Engineer: How does a nanobody grip a surface where aspartates and exposed backbone lie beside aromatic and aliphatic side chains? Covering polar groups strips away their water, and that cost must be repaid. The target is UPF0758 protein CT0611 from Chlorobaculum tepidum.

Target sequence: MNLKVKGARDVFEYMKGRIPDETKEHLFVLFLSTKNQILRHETITIGTLTASLIHPREIFKAAIRESAHSIILVHNHPSGDVQPSNADKQVTSILKKAGDLLQIELLDHVIVGNNDWFSFRDHALL

Starting nanobody: QVQLQESGGGLVQPGSSLRLSCAASGFTFSDYTMQWVRQAPGKGPEWVSYINMSGSYTYYATSVKGRFSISRDNPSKTLYLQMNSLRPEDSAVYYCAKEFEYTSGTYSRGQGTQVTVSS

This is the structural model for those sequences.
Amino acid sequence: MNLKVKGARDVFEYMKGRIPDETKEHLFVLFLSTKNQILRHETITIGTLTASLIHPREIFKAAIRESAHSIILVHNHPSGDVQPSNADKQVTSILKKAGDLLQIELLDHVIVGNNDWFSFRDHALL
Amino acid sequence: QVQLQESGGGLVQPGSSLRLSCAASGFTFSDYTMQWVRQAPGKGPEWVSYINMSGSYTYYATSVKGRFSISRDNPSKTLYLQMNSLRPEDSAVYYCAKEFEYTSGTYSRGQGTQVTVSS
């Protein structure tokens, strides 16, 4: 059954139990249908996030293959602190620009921690 | 049904303080991060402050940092914004917000409370 996401809390709940090693930073992409249903997710990176590790071409190639209408970025901070880093903001900006050009919207970026989350969209950073 | 009711706004002079309240019902308040967003006439919404579920982490827009303080009381399902050293540029309708709703493209928020700071 495909989970429909209404907001960032649903994204946080979806990620429970889906992070293989919570001691490491993971970046995921969620591919969404036109009805905001999660089609699937894919791990982009494991380890400290830097902008140089992000390849928009590969992310959006996968999004097109999935027939995704939009995408959501999700990553965890092993510390549990959900405050975005400069690298988080840079990655978000890069993928937002690419999504705007391809008309596959970056709907949100959600940082998940210990029973907490930070949504870029909730904070008007998207 | 989700209901958020803001209160505590008013007309005040620069340098004054106000305390805004937001009464929540229709959802499990303690399970959600909460925010204050404001909107001045002719402007888009401006995020003001964030608080996590337990209240242990708070974040502020640079324009209000050091002057505003967000807090919550989970047993009473109430969110607060203490606004000190108010300036004319703080004039806006203030909304408490549960989350940005992806389908509607808007915040899940109440009707707002007007804050007007003028001499």
């Amino acid at each position: 059954m495909n989970l429909k996401v209404k907001g960032a809390r649903d994204v946080f709940e979806y990620m429970k139990g889906r992070i293989p090693d919570e001691t490491k930073e993971h970046l995921f992409v969620l591919f969404l249908s036109t009805k905001n249903q999660i089609l699937r997710h894919e791990t982009i990176t494991i380890g400290t996030l830097t902008a140089s590790l992000i390849h928009p071409r590969e992310i959006f190639k996968a999004a097109i293959r999935e027939s995704a209408h939009s995408i959501i970025l999700v990553h965890n901070h092993p510390s549990g602190d959900v405050q975005p880093s400069n690298a988080d903001k840079q990655v978000t900006s890069i993928l937002k620009k690419a999504g705007d050009l391809l008309q596959i919207e970056l709907l949100d970026h959600v940082i998940v921690g210990n029973n907490d989350w930070f949504s870029f969209r909730d904070h008007a950073l998207l | 049904q989700v209901q958020l009711q803001e209160s505590g706004g008013g007309l005040v002079q620069p340098g004054s303080s106000l305390r805004l309240s937001c009464a929540a019902s229709g959802f499990t308040f303690s399970d959600y991060t909460m925010q204050w967003v404001r909107q001045a006439p002719g402007k888009g919404p401006e995020w003001v402050s964030y608080i996590n579920m337990s209240g242990s982490y708070t974040y502020y827009a640079t324009s209000v940092k050091g002057r505003f303080s967000i807090s919550r009381d989970n047993p009473s399902k109430t969110l607060y914004l203490q606004m000190n050293s108010l300036r004319p540029e703080d004039s806006a309708v203030y909304y408490c917000a549960k989350e940005f709703e992806y389908t509607s493209g808007t915040y899940s928020r109440g009707q707002g409370t007007q804050v007007t700071v003028s001499s």

Analyst: All structures and outcomes here are computed, not measured. Numbering runs sequentially along each chain, without an antibody scheme. Each design is compared with the baseline, the best so far.

Engineer: What happens on changing the binder's aspartate 31 to tryptophan and phenylalanine 100 to glutamine?

Analyst: Asp31, in CDR1, touches the target's Arg9, while Phe100, in CDR3, rests against its Arg121 and Asp122. Predicted binding is far weaker. No reliable pose emerges, and neither mutation can be blamed alone.

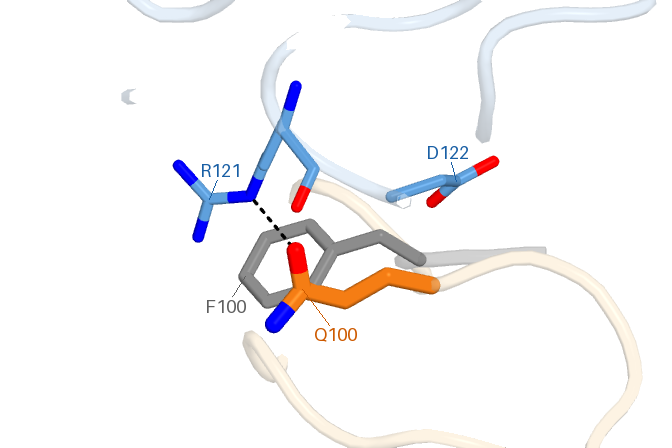
Phenylalanine 100 (gray) to glutamine (orange), with target Arg121 and Asp122 in blue. Dashes in these pictures mark polar contacts in a single prediction; the text counts only contacts that most of the models share.

Engineer: And asparagine 52 to tyrosine, with phenylalanine 100 to tyrosine?

Analyst: Asn52, in CDR2, lies against target Asp116, and Phe100 against target Arg121 and Asp122. This design ranks far lower. Its placement is too uncertain for contacts to explain why.

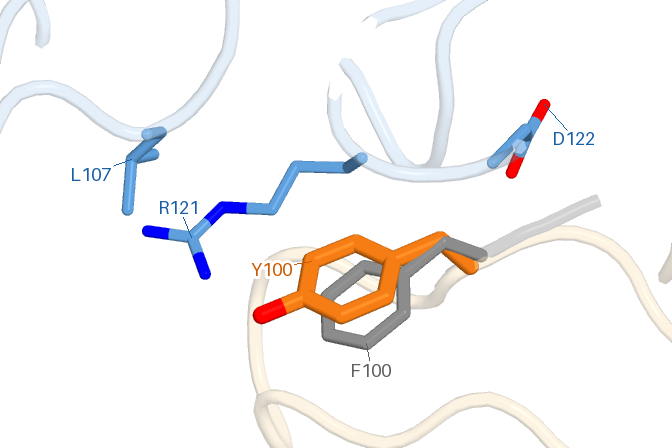
Phenylalanine 100 to tyrosine, with target Leu107, Arg121 and Asp122.

Engineer: What about methionine 53 to asparagine, with phenylalanine 100 to tryptophan?

Analyst: Met53, in CDR2, touches target Asn115, and Phe100 has the same partners as before. The pair is expected to help, and both enter the baseline. Asn53 hydrogen-bonds to Asn115's backbone, while Trp100 keeps phenylalanine's contacts, including a bond from its own backbone to Asp122. The new bond, the broader ring or both could be responsible.

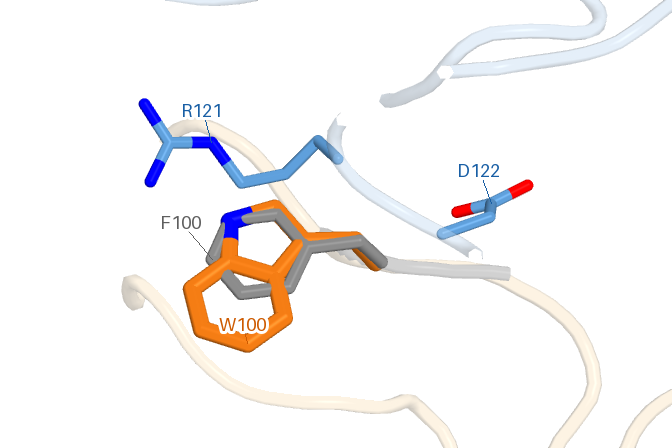
Phenylalanine 100 to tryptophan, beside target Arg121 and Asp122.

Engineer: How does tyrosine 107 to lysine fare?

Analyst: The binder's Tyr107, in CDR3, leans on target Asp122 and hydrogen-bonds to the backbone there and at Arg121. Lysine comes out far behind in the prediction, with no dependable pose. A positive charge near an aspartate apparently cannot replace the ring and hydroxyl.

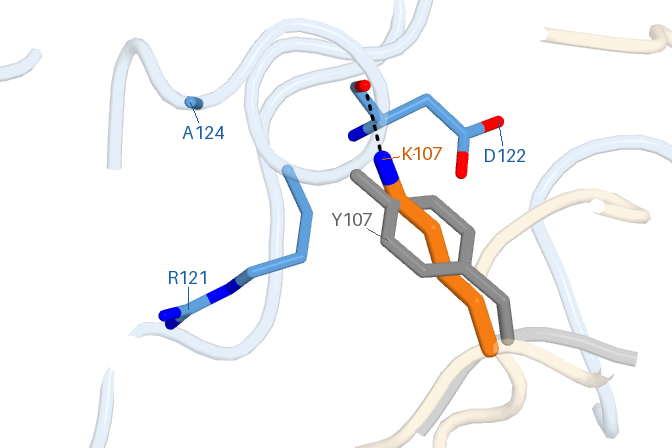
Tyrosine 107 to lysine, with target Arg121, Asp122 and Ala124.

Engineer: What does glutamine 35 to alanine do?

Analyst: Gln35, in CDR1, sits against target Asp122. The mutation is expected to hurt badly. Ala35 makes no steady contact, and its neighbours shift: binder Thr33 and Tyr50 now touch Asp122, while Asp31 and Tyr32 lose contacts with target Arg9. A methyl group probably leaves a gap that unsettles the fit.

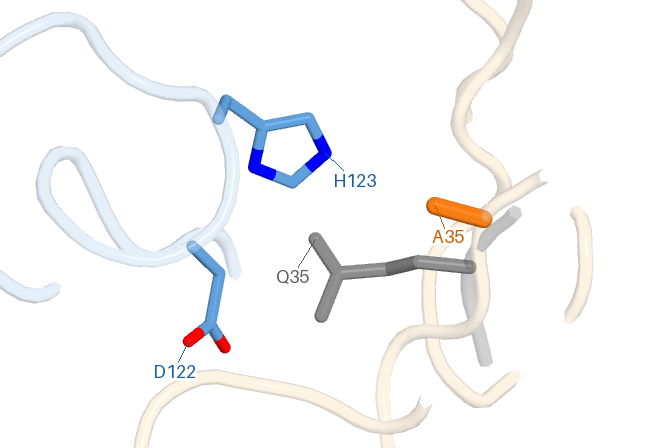
Glutamine 35 to alanine, near target Asp122 and His123.

Engineer: And tyrosine 102 to isoleucine?

Analyst: Tyr102, in CDR3, nestles among the target's Val5, Lys6, Gly7, Ile72, Leu107 and Asp108. It hydrogen-bonds to Asp108 and the backbone of target Ala8, and pairs backbone to backbone with Lys6. The design is predicted to bind far more weakly and cannot be placed reliably. Isoleucine is hydrophobic too, but this pocket probably needs tyrosine's reach and polar tip.

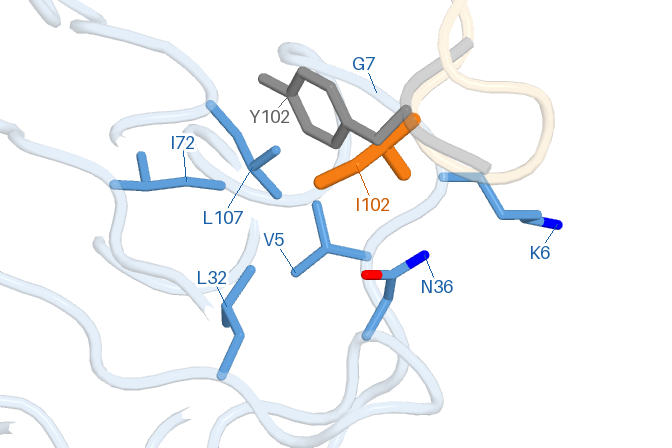
Tyrosine 102 to isoleucine, amid target Val5, Lys6, Gly7, Ile72 and Leu107.

Engineer: What about glutamine 35 to tyrosine?

Analyst: Gln35 touches only target Asp122. Predicted binding is about the same, so glutamine stays. Tyr35 hydrogen-bonds to Asp122 and reaches target His123, while binder Asp31 trades its salt bridge with target Arg9 for one with Lys6. Gains and losses may cancel.

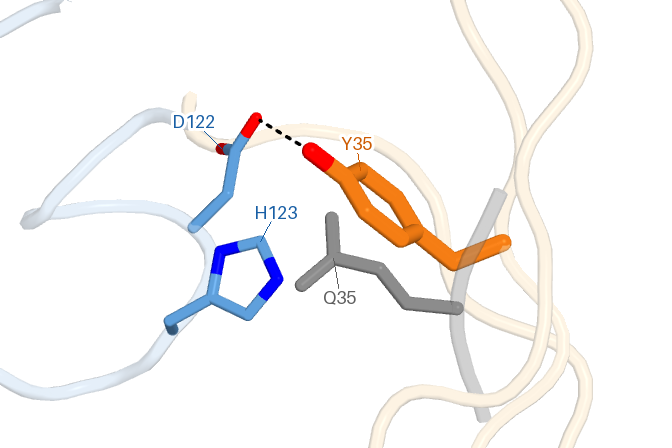
Glutamine 35 to tyrosine, beside target Asp122 and His123.

Engineer: And glutamine 35 to histidine?

Analyst: Again the amide against target Asp122 is replaced. This design ranks higher and becomes the baseline. His35 touches the same residue, and binder Glu99 loses a hydrogen bond to target Arg9's backbone, so the contacts do not explain the gain. A compact polar ring may simply fit better.

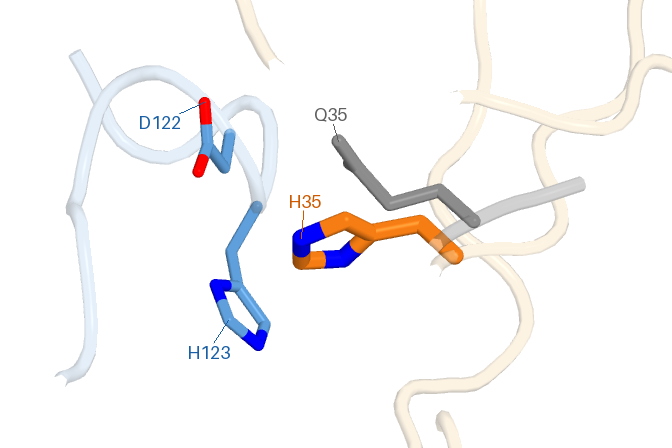
Glutamine 35 to histidine, with target Asp122 and His123.

Engineer: What comes of tyrosine 107 to valine?

Analyst: Binder Tyr107 still bonds to the target backbone at Arg121 and Asp122. With valine, predicted binding is much weaker and the pose is uncertain. Like lysine, valine lacks the ring and hydroxyl, which suggests that one or both matter here.

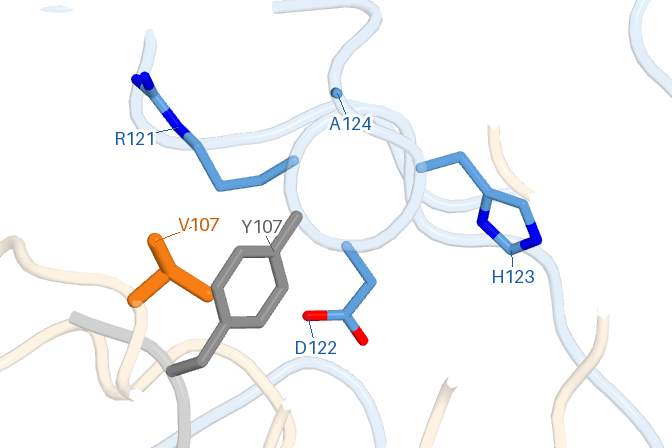
Tyrosine 107 to valine, near target Arg121, Asp122, His123 and Ala124.

Engineer: How about threonine 33 to phenylalanine?

Analyst: Thr33, in CDR1, rests on target Trp117. The design ranks about level, and threonine stays. Phe33 touches target Asp116 as well as Trp117, but binder Asp31 loses its salt bridge to target Arg9. Losses like this may offset the extra packing.

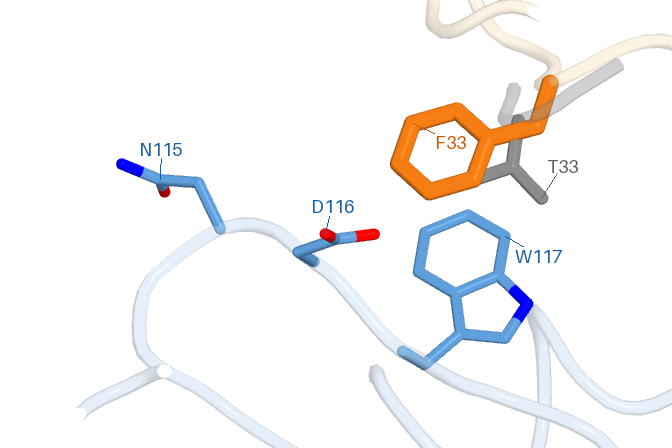
Threonine 33 to phenylalanine, with target Asn115, Asp116 and Trp117.

Engineer: And threonine 33 to glutamine?

Analyst: Thr33's only partner is target Trp117. The glutamine design is predicted to bind more tightly and is carried forward. Gln33 keeps that contact and hydrogen-bonds to target Asp116 and Trp117's backbone. Binder Tyr50 also gains a bond to Asp116, though Asn53 loses its bond to target Asn115. The long amide likely satisfies polar groups that neither threonine nor phenylalanine does.

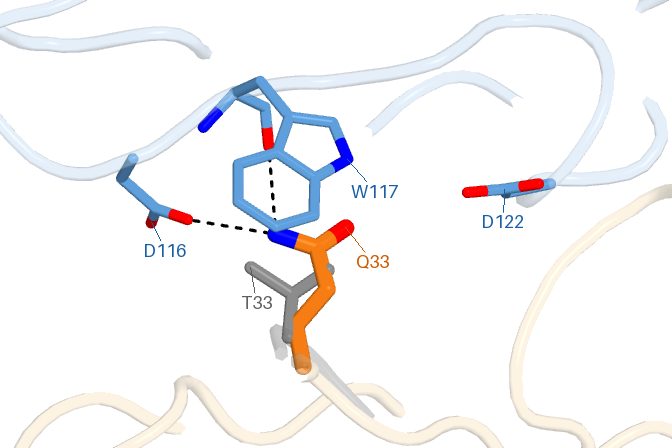
Threonine 33 to glutamine, beside target Asp116, Trp117 and Asp122.

Engineer: What does histidine 35 to tyrosine do on this baseline?

Analyst: His35 lies against target Asp122. Tyrosine comes out behind in the prediction, so histidine stays. Tyr35 again bonds to Asp122 and touches target His123, but binder Gln33 and Tyr50 lose their bonds to target Asp116. The larger ring seems to gain contacts at its neighbours' expense.

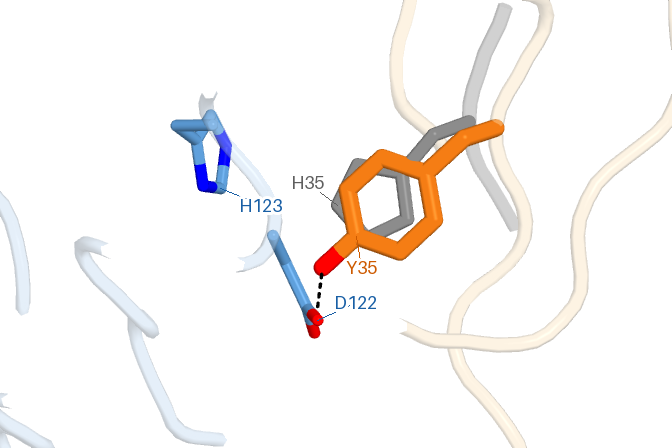
Histidine 35 to tyrosine, with target Asp122 and His123.

Engineer: What about tyrosine 50 to histidine?

Analyst: Tyr50, in CDR2, hydrogen-bonds to target Asp116. Predicted binding is stronger, and histidine joins the baseline. His50 bonds to both Asp116 and target His123, and rests against the latter. Binder Asn52 gains a bond to target Asn115's backbone, and binder Tyr59 one to target Asp81. With two nitrogens, the smaller ring can plausibly bridge partners while letting the loop settle.

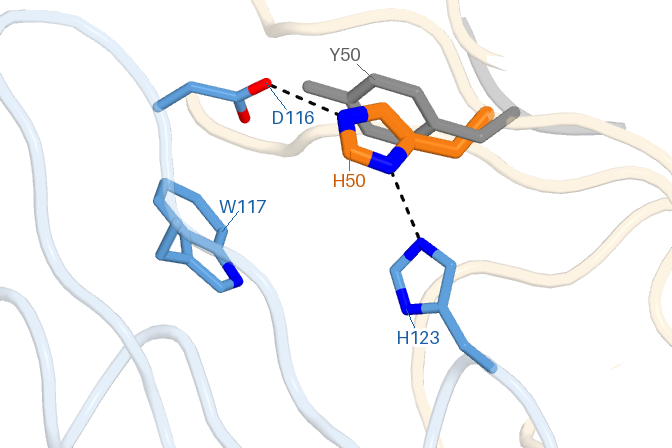
Tyrosine 50 to histidine, among target Asp116, Trp117 and His123.

Engineer: And histidine 35 to glutamine?

Analyst: His35 still sits against target Asp122. The design ranks lower and is not kept. Gln35 only grazes Asp122, and binder His50 loses its bonds to target Asp116 and His123. That suggests His35 helps position the surrounding network.

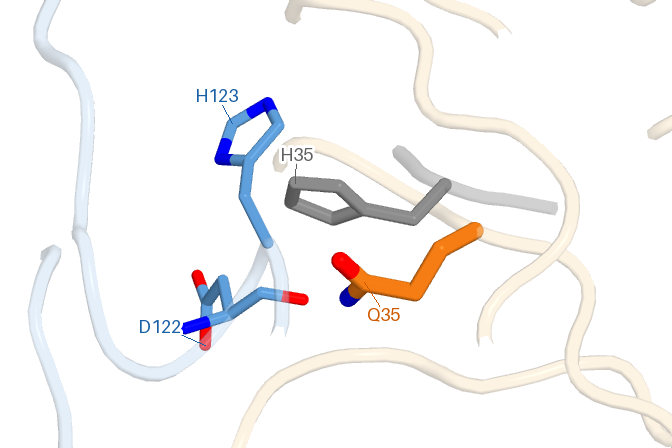
Histidine 35 to glutamine, near target Asp122 and His123.

Engineer: Which design stands highest overall?

Analyst: The one combining threonine 33 to glutamine, glutamine 35 to histidine, tyrosine 50 to histidine, methionine 53 to asparagine and phenylalanine 100 to tryptophan. It is predicted to bind far more tightly than the start, with a confidently modelled interface.

Its sequence: QVQLQESGGGLVQPGSSLRLSCAASGFTFSDYQMHWVRQAPGKGPEWVSHINNSGSYTYYATSVKGRFSISRDNPSKTLYLQMNSLRPEDSAVYYCAKEWEYTSGTYSRGQGTQVTVSS

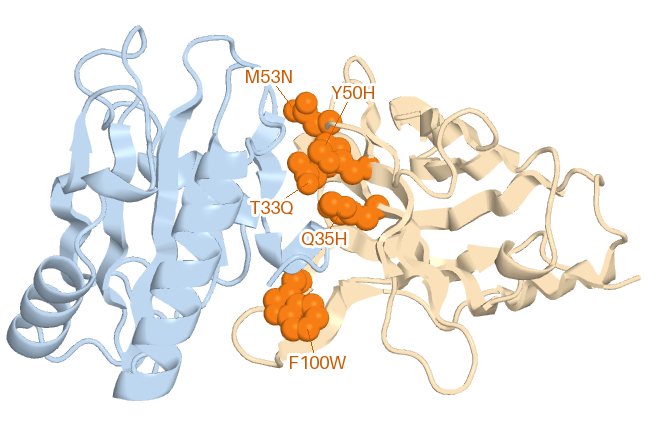
The whole final complex, with the target pale blue, the binder pale orange and side chains that differ from the start as orange spheres.

Engineer: So what does this target want from a binder?

Analyst: The predictions favor aromatics in CDR3: Tyr102 in the pocket by target Ile72 and Asp108, and Trp100 and Tyr107 around target Asp122. Trp100's advantage appears only together with Asn53, which has no steady contact in the final complex.

In CDR1 and CDR2, they favor polar side chains of the right reach: Gln33 at target Asp116 and Trp117, His35 against target Asp122, and His50 bridging target Asp116 and His123. Binder Asp31 and Tyr32 hold target Arg9.

They disfavor giving up the binder's Tyr102 or Tyr107, or shrinking position 35 to alanine. Large rings at 33 or 35 bring no predicted gain, probably because their added contacts displace others.